Client: The target is an AlpA family phage regulatory protein from Pseudomonadota: MSDTKSSPRSDVWSQRTGYVRLADILAPAGPLPIGRSTWWQGVRDGRYPKPVKLGPRITAWRVADVLKLIEQGVS

The starting nanobody, numbered sequentially, is: EVQLQASGGGLVQAGGSLRLSCAASGSGFSILSMAWYRQSPGKERELVAKSSILGITYADSVKGRFTISNDAAKNTVDLQMNSLKPEDTAVYYCNARLIITPDSPLGAPDVWGQGTQVTVSS

Consultant: Every structure and outcome here is a prediction, with no binding measured.

Client: The first step is Leu32Asn/Ile100Pro. The binder's Leu32 rests on target Val20 and Asp24, while Ile100 meets target Arg21 and Leu54 and shares a backbone hydrogen bond with Tyr19. What happens?

Consultant: The pair ranks lower, with no reliable pose. Asparagine is polar, and proline lacks a backbone NH, so either could disrupt those contacts.

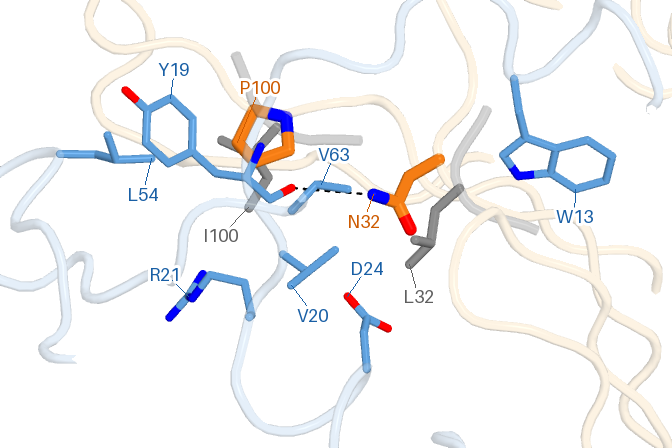
Leu32Asn/Ile100Pro near target Tyr19, Val20, Arg21 and Asp24, with old side chains gray, new ones orange and target residues blue. Here and below, any dashes link polar atoms that lie close in one sampled model; the text goes by what most predictions agree on, which may be fewer bonds.

Client: What about Ser52Leu, where the serine only grazes target Trp13?

Consultant: That is expected to hurt, and the binder's placement becomes uncertain. There may be too little room for leucine.

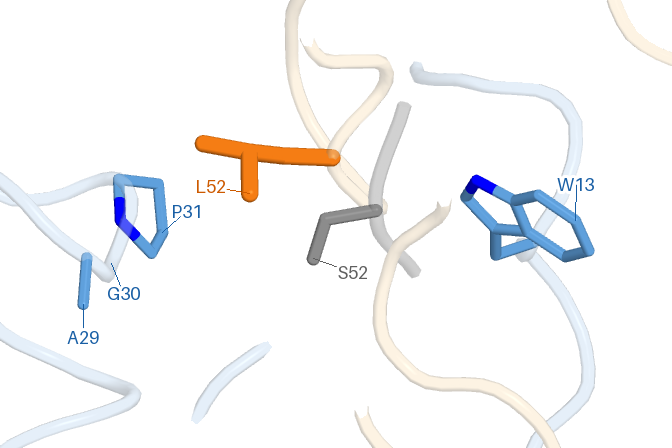
Ser52Leu with target Trp13, Ala29, Gly30 and Pro31.

Client: And Ile99Val/Leu106Phe? These CDR3 residues lie against target Gly18 and Ile58, respectively.

Consultant: The ranking is about the same, so the starting design remains the current lead. The pose shifts, with Val99 still on Gly18 and Phe106 just brushing Ile58.

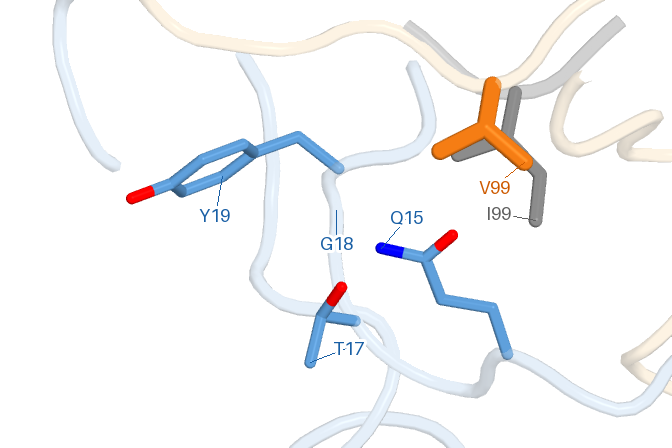
Ile99Val beside target Thr17, Gly18 and Tyr19.

Client: Ser51Thr/Ser52Thr replaces two serines that hardly reach target Trp13. How does it fare?

Consultant: It ranks worse and yields no dependable pose. Branching close to the backbone might crowd CDR2, though either threonine could be responsible.

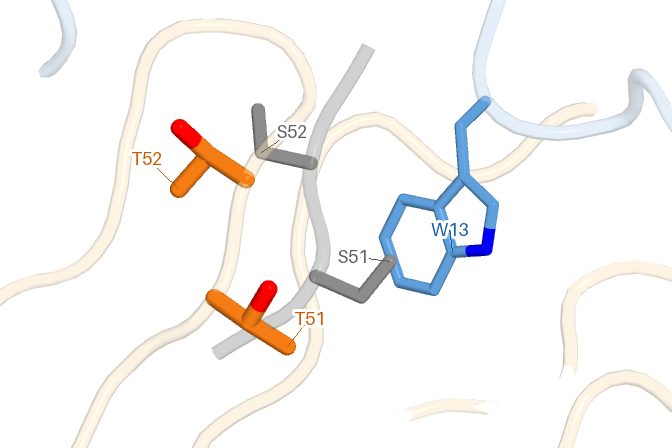
Ser51Thr/Ser52Thr next to target Trp13.

Client: Leu32Phe/Ser51Arg changes the leucine on target Val20 and Asp24, and the serine skimming Trp13. What is the result?

Consultant: The modelled interface improves, making this the current lead. Phe32 keeps both partners, and Arg51 now lies against Trp13. Phenylalanine offers more nonpolar surface, and arginine's long, flat-tipped side chain suits an aromatic ring, but their contributions can't be separated.

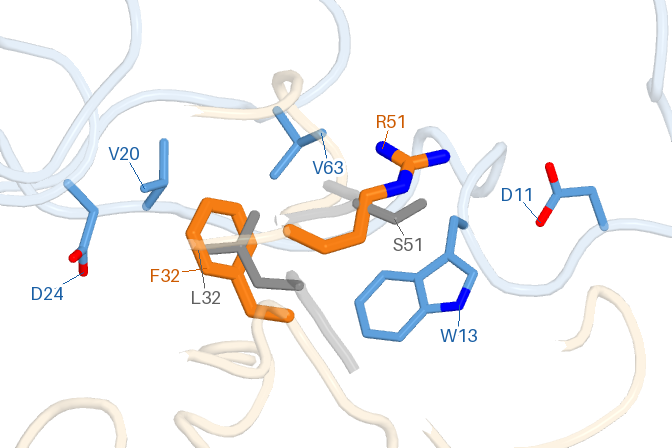
Leu32Phe/Ser51Arg with target Trp13, Val20 and Asp24.

Client: How about Leu54Ile/Ile100Trp? The binder's Leu54 nestles among target Ile25, Pro31, Val66, Leu67 and Ile70. Ile100 contacts Tyr19 and Arg21 and keeps its backbone bond.

Consultant: This ranks far lower, with no trustworthy pose. Isoleucine's earlier branch may fit that hydrophobic pocket poorly, or tryptophan may be too bulky at 100.

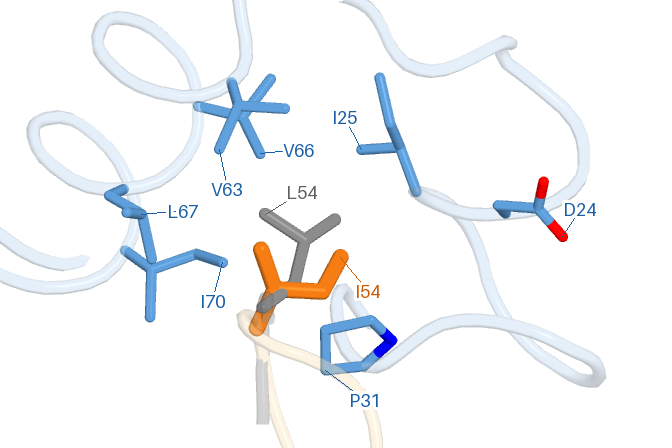
Leu54Ile among target Ile25, Pro31, Val66, Leu67 and Ile70.

Client: In the current lead, Ile53 touches target Gln15. What does Ile53Val do?

Consultant: It leaves the ranking essentially unchanged and isn't kept. Valine meets target Ser14 instead, which suggests isoleucine's extra carbon adds little.

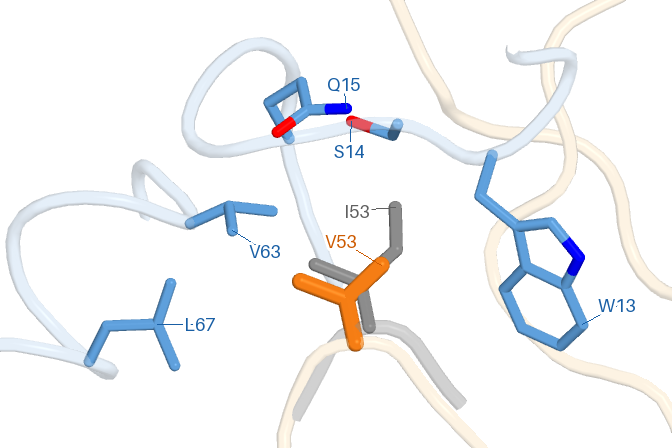
Ile53Val near target Trp13, Ser14 and Gln15.

Client: And Leu54Arg, at the binder leucine surrounded by target Ile25, Pro31, Val66, Leu67 and Ile70?

Consultant: It is predicted to destabilize the complex greatly, and no clear pose emerges. Burying a charge among nonpolar side chains is probably costly.

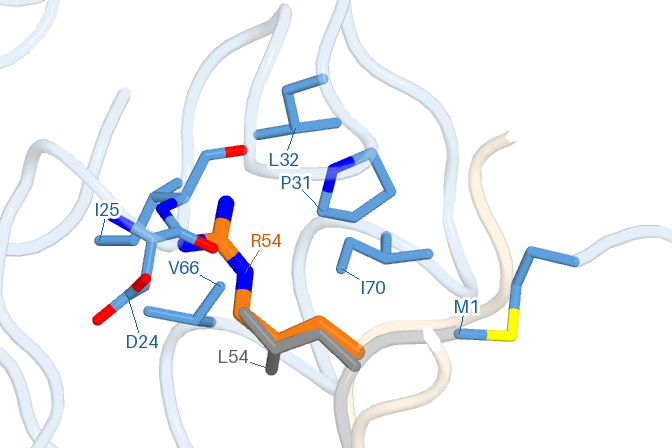
Leu54Arg laid onto the earlier design's pose, near target Ile25, Pro31, Val66 and Ile70.

Client: Phe32Arg/Leu54Ile swaps that same pocket leucine and the phenylalanine on target Val20 and Asp24. Where does it rank?

Consultant: Far lower, again without a settled pose. Arginine could in principle pair with Asp24, but is a poor partner for Val20. Both designs containing Ile54 fare badly, which casts suspicion on it without isolating it.

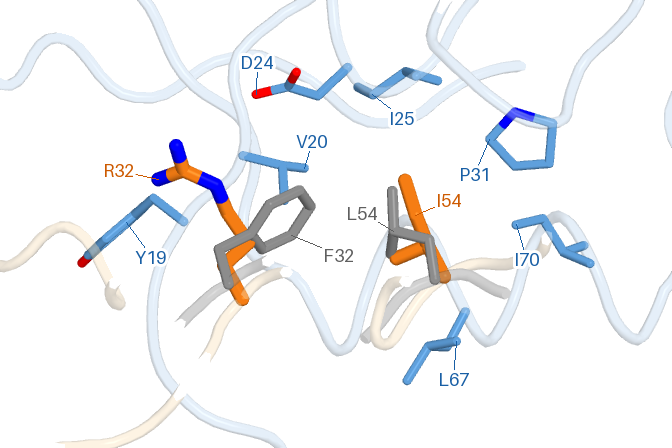
Phe32Arg/Leu54Ile with target Val20, Asp24, Ile25 and Ile70.

Client: What of Gly26Gln/Thr57Ile? Gly26 has no consistent target contact, and Thr57 skims the target loop from Pro28 to Pro31.

Consultant: The pair ranks higher and becomes the current lead. Ile57 settles against Gly30 and Pro31, whose surfaces plausibly suit a nonpolar side chain. Gln26 makes no lasting contact, though an indirect effect is possible.

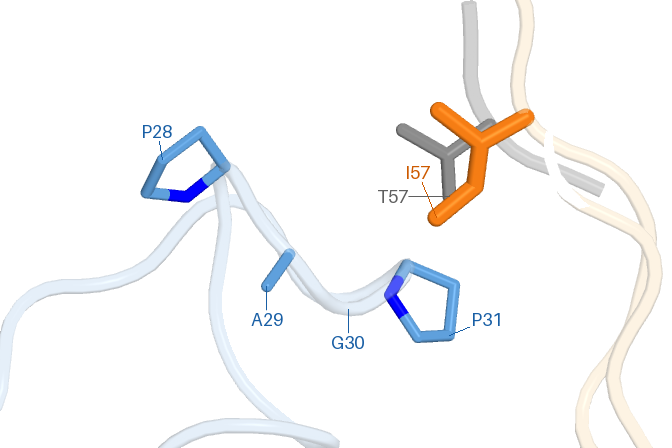
Thr57Ile beside target Pro28, Ala29, Gly30 and Pro31.

Client: Arg51Ser/Ile100Leu changes the arginine on target Trp13 and the isoleucine on Tyr19 and Arg21. What follows?

Consultant: The modelled interface deteriorates. Ser51 has a backbone hydrogen bond to Trp13 but loses arginine's packing. Leu100 keeps its contact and backbone bond with Tyr19, trading Arg21 for the target's Leu54. Either loss may matter, even though binder Ile53 now reaches Trp13.

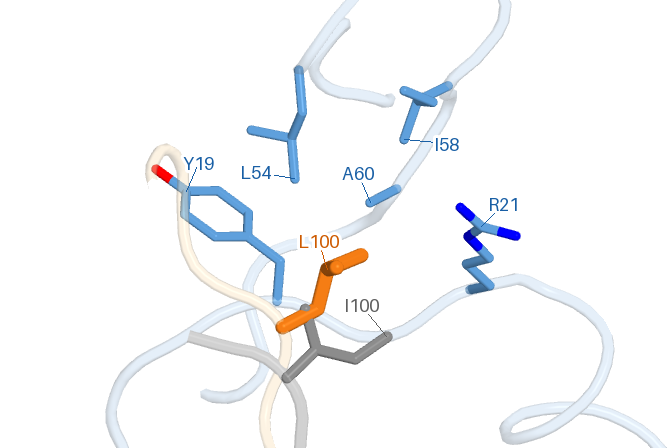
Ile100Leu near target Tyr19, Arg21 and Leu54.

Client: Ser30 makes only glancing contact with target Gln15 by now. Does Ser30Gln change anything?

Consultant: It ranks about level, so the current lead stays. Glutamine merely brushes Gln15 and Thr17, apparently gaining little from its reach.

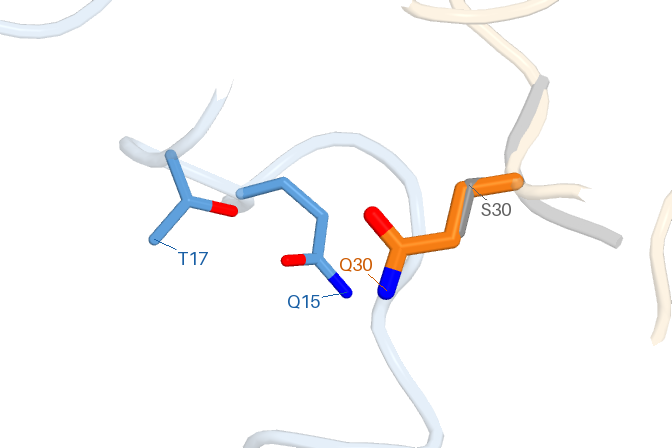
Ser30Gln with target Gln15 and Thr17.

Client: And Leu106Phe alone? That leucine leans on the target's Leu54 and Ile58.

Consultant: There is no appreciable change in rank, and it isn't adopted. Phe106 retains only Ile58, so this spot seems to tolerate a ring without rewarding it.

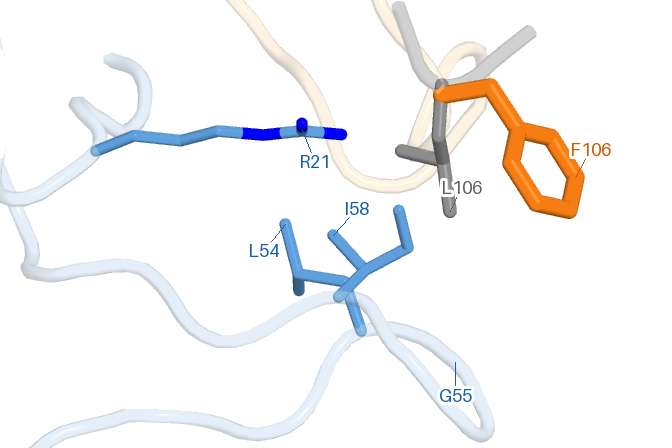
Leu106Phe near target Leu54 and Ile58.

Client: What about Leu54Tyr, in the pocket where the binder's leucine contacts target Ile25, Pro31, Val66, Leu67 and Ile70?

Consultant: That is expected to hurt badly. Tyrosine hydrogen-bonds to the backbone of target Asp24 but loses Ile25. Elsewhere, binder Ile53 gains target Val63, while Lys50 loses its salt bridge to Asp24 and Ile57 leaves Gly30. The larger ring probably displaces its CDR2 neighbors.

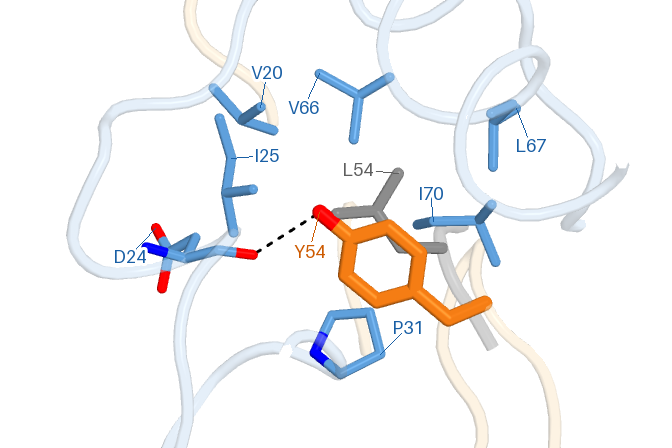
Leu54Tyr among target Asp24, Ile25, Pro31, Val66, Leu67 and Ile70.

Client: Ile31 sits against target Trp13. How does Ile31Val do?

Consultant: It ranks worse. Valine still touches Trp13, so the contacts don't explain the drop, although it may cover less of the ring.

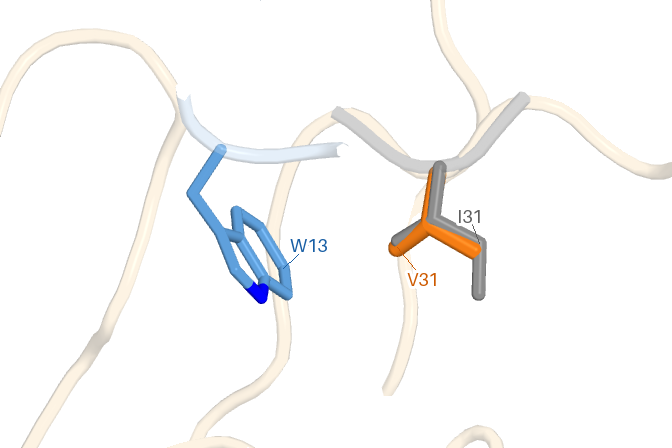
Ile31Val beside target Trp13.

Client: And Ile53Trp, replacing the isoleucine on target Gln15?

Consultant: The modelled interface deteriorates sharply. Tryptophan reaches target Trp13, Gln15, Arg16, Thr17 and Val63 and hydrogen-bonds to the Val12 backbone, but binder Ile31 loses Trp13. Its bulk may disturb packing worth more than the added contacts.

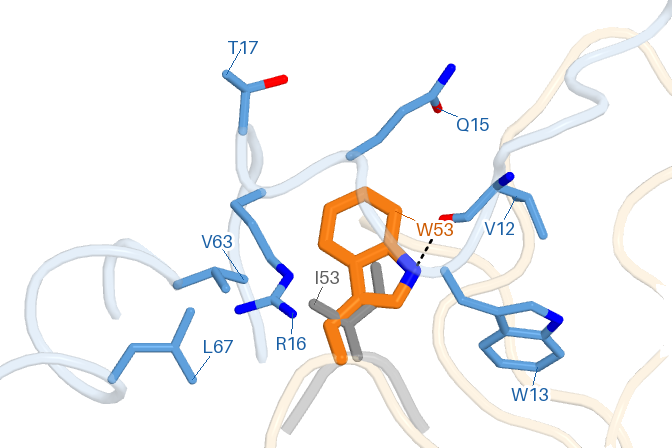
Ile53Trp with target Val12, Trp13, Gln15, Arg16, Thr17 and Val63.

Client: Ile100Ser/Thr101Val alters the isoleucine on target Tyr19 and Arg21, plus a threonine that grazes Tyr19. What comes of it?

Consultant: It ranks much worse. Ser100 keeps its contact and backbone bond with Tyr19 but loses Arg21, and Val101 only skims the target's Tyr19 and Leu54. The backbone bond alone seems insufficient, though the valine may share the blame.

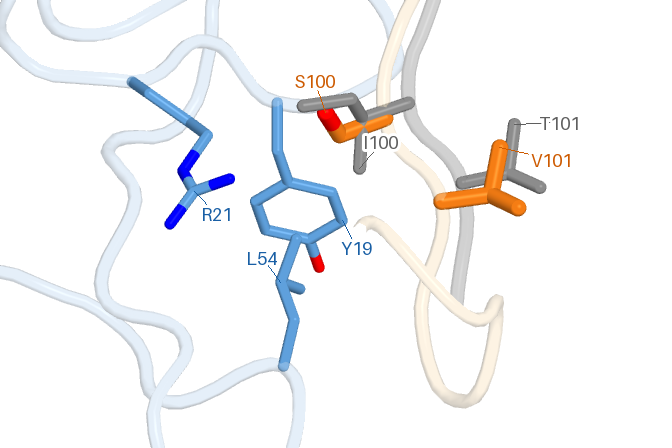
Ile100Ser/Thr101Val near target Tyr19, Arg21 and Leu54.

Client: What does Ile53Leu do at the position touching target Gln15?

Consultant: It is predicted to stabilize the complex, and becomes the current lead. Leucine contacts target Trp13 and Val63. Branching farther out than isoleucine or valine, it likely reaches these nonpolar partners without tryptophan's crowding.

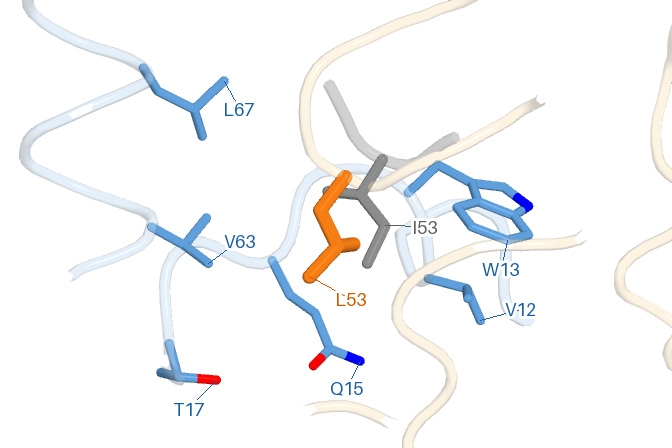
Ile53Leu with target Trp13, Gln15 and Val63.

Client: Arg97 lies against target Asp24 and forms a salt bridge with it. What about Arg97Gln?

Consultant: It ranks better and is carried forward. Gln97 hydrogen-bonds to Asp24, and the binder's Leu54 gains target Val20. With binder Lys50 also able to pair with Asp24, a second positive charge may be unnecessary, and the smaller side chain may allow a closer fit.

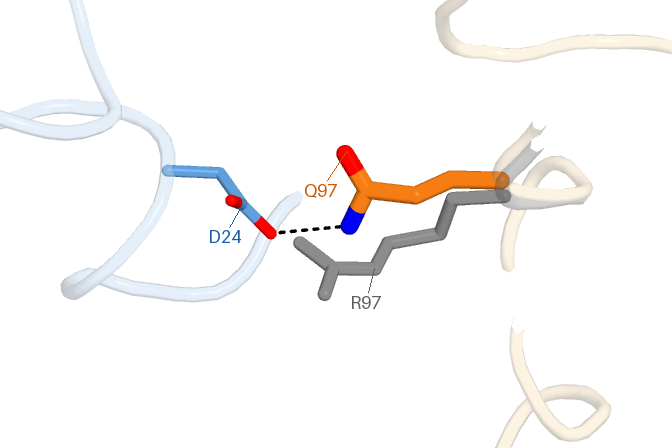
Arg97Gln next to target Asp24.

Client: Which design is best overall?

Consultant: The one combining Gly26Gln/Leu32Phe/Ser51Arg/Ile53Leu/Thr57Ile/Arg97Gln. It ranks far higher than the start, with a confidently predicted interface.

Its sequence is: EVQLQASGGGLVQAGGSLRLSCAASQSGFSIFSMAWYRQSPGKERELVAKRSLLGIIYADSVKGRFTISNDAAKNTVDLQMNSLKPEDTAVYYCNAQLIITPDSPLGAPDVWGQGTQVTVSS

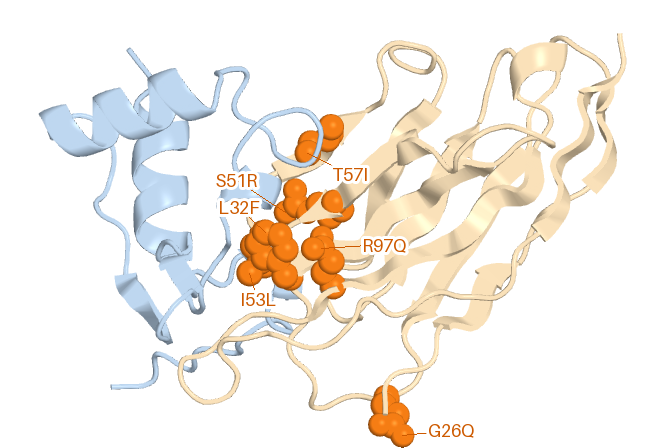
The whole final complex, with the target pale blue, the binder pale orange and side chains differing from the start as orange spheres.

Client: So what does this target want from a binder?

Consultant: The predictions favor leucine at binder position 54, filling the pocket of target Val20, Ile25, Pro31, Val66, Leu67 and Ile70. They also favor surrounding target Trp13 with binder Ile31, Met34, Arg51, Leu53 and framework Asn70. Shortening Ile31 is unfavorable, and position 53 prefers a medium-sized aliphatic side chain to tryptophan.

Binder Phe32 covers target Val20 and Asp24, and Ile57 covers Gly30 and Pro31, although these and Arg51 are favored only as parts of paired swaps. Target Asp24 appears best served by a salt bridge from Lys50 and a neutral hydrogen bond from Gln97. In CDR3, the predictions support keeping Ile100, with its backbone bond to target Tyr19 and its contact with Arg21, while positions 30 and 106 look more forgiving.

They disfavor a charge or a tyrosine ring at 54, and possibly isoleucine there, along with extra bulk at 52 and added contacts that come at the expense of neighboring packing.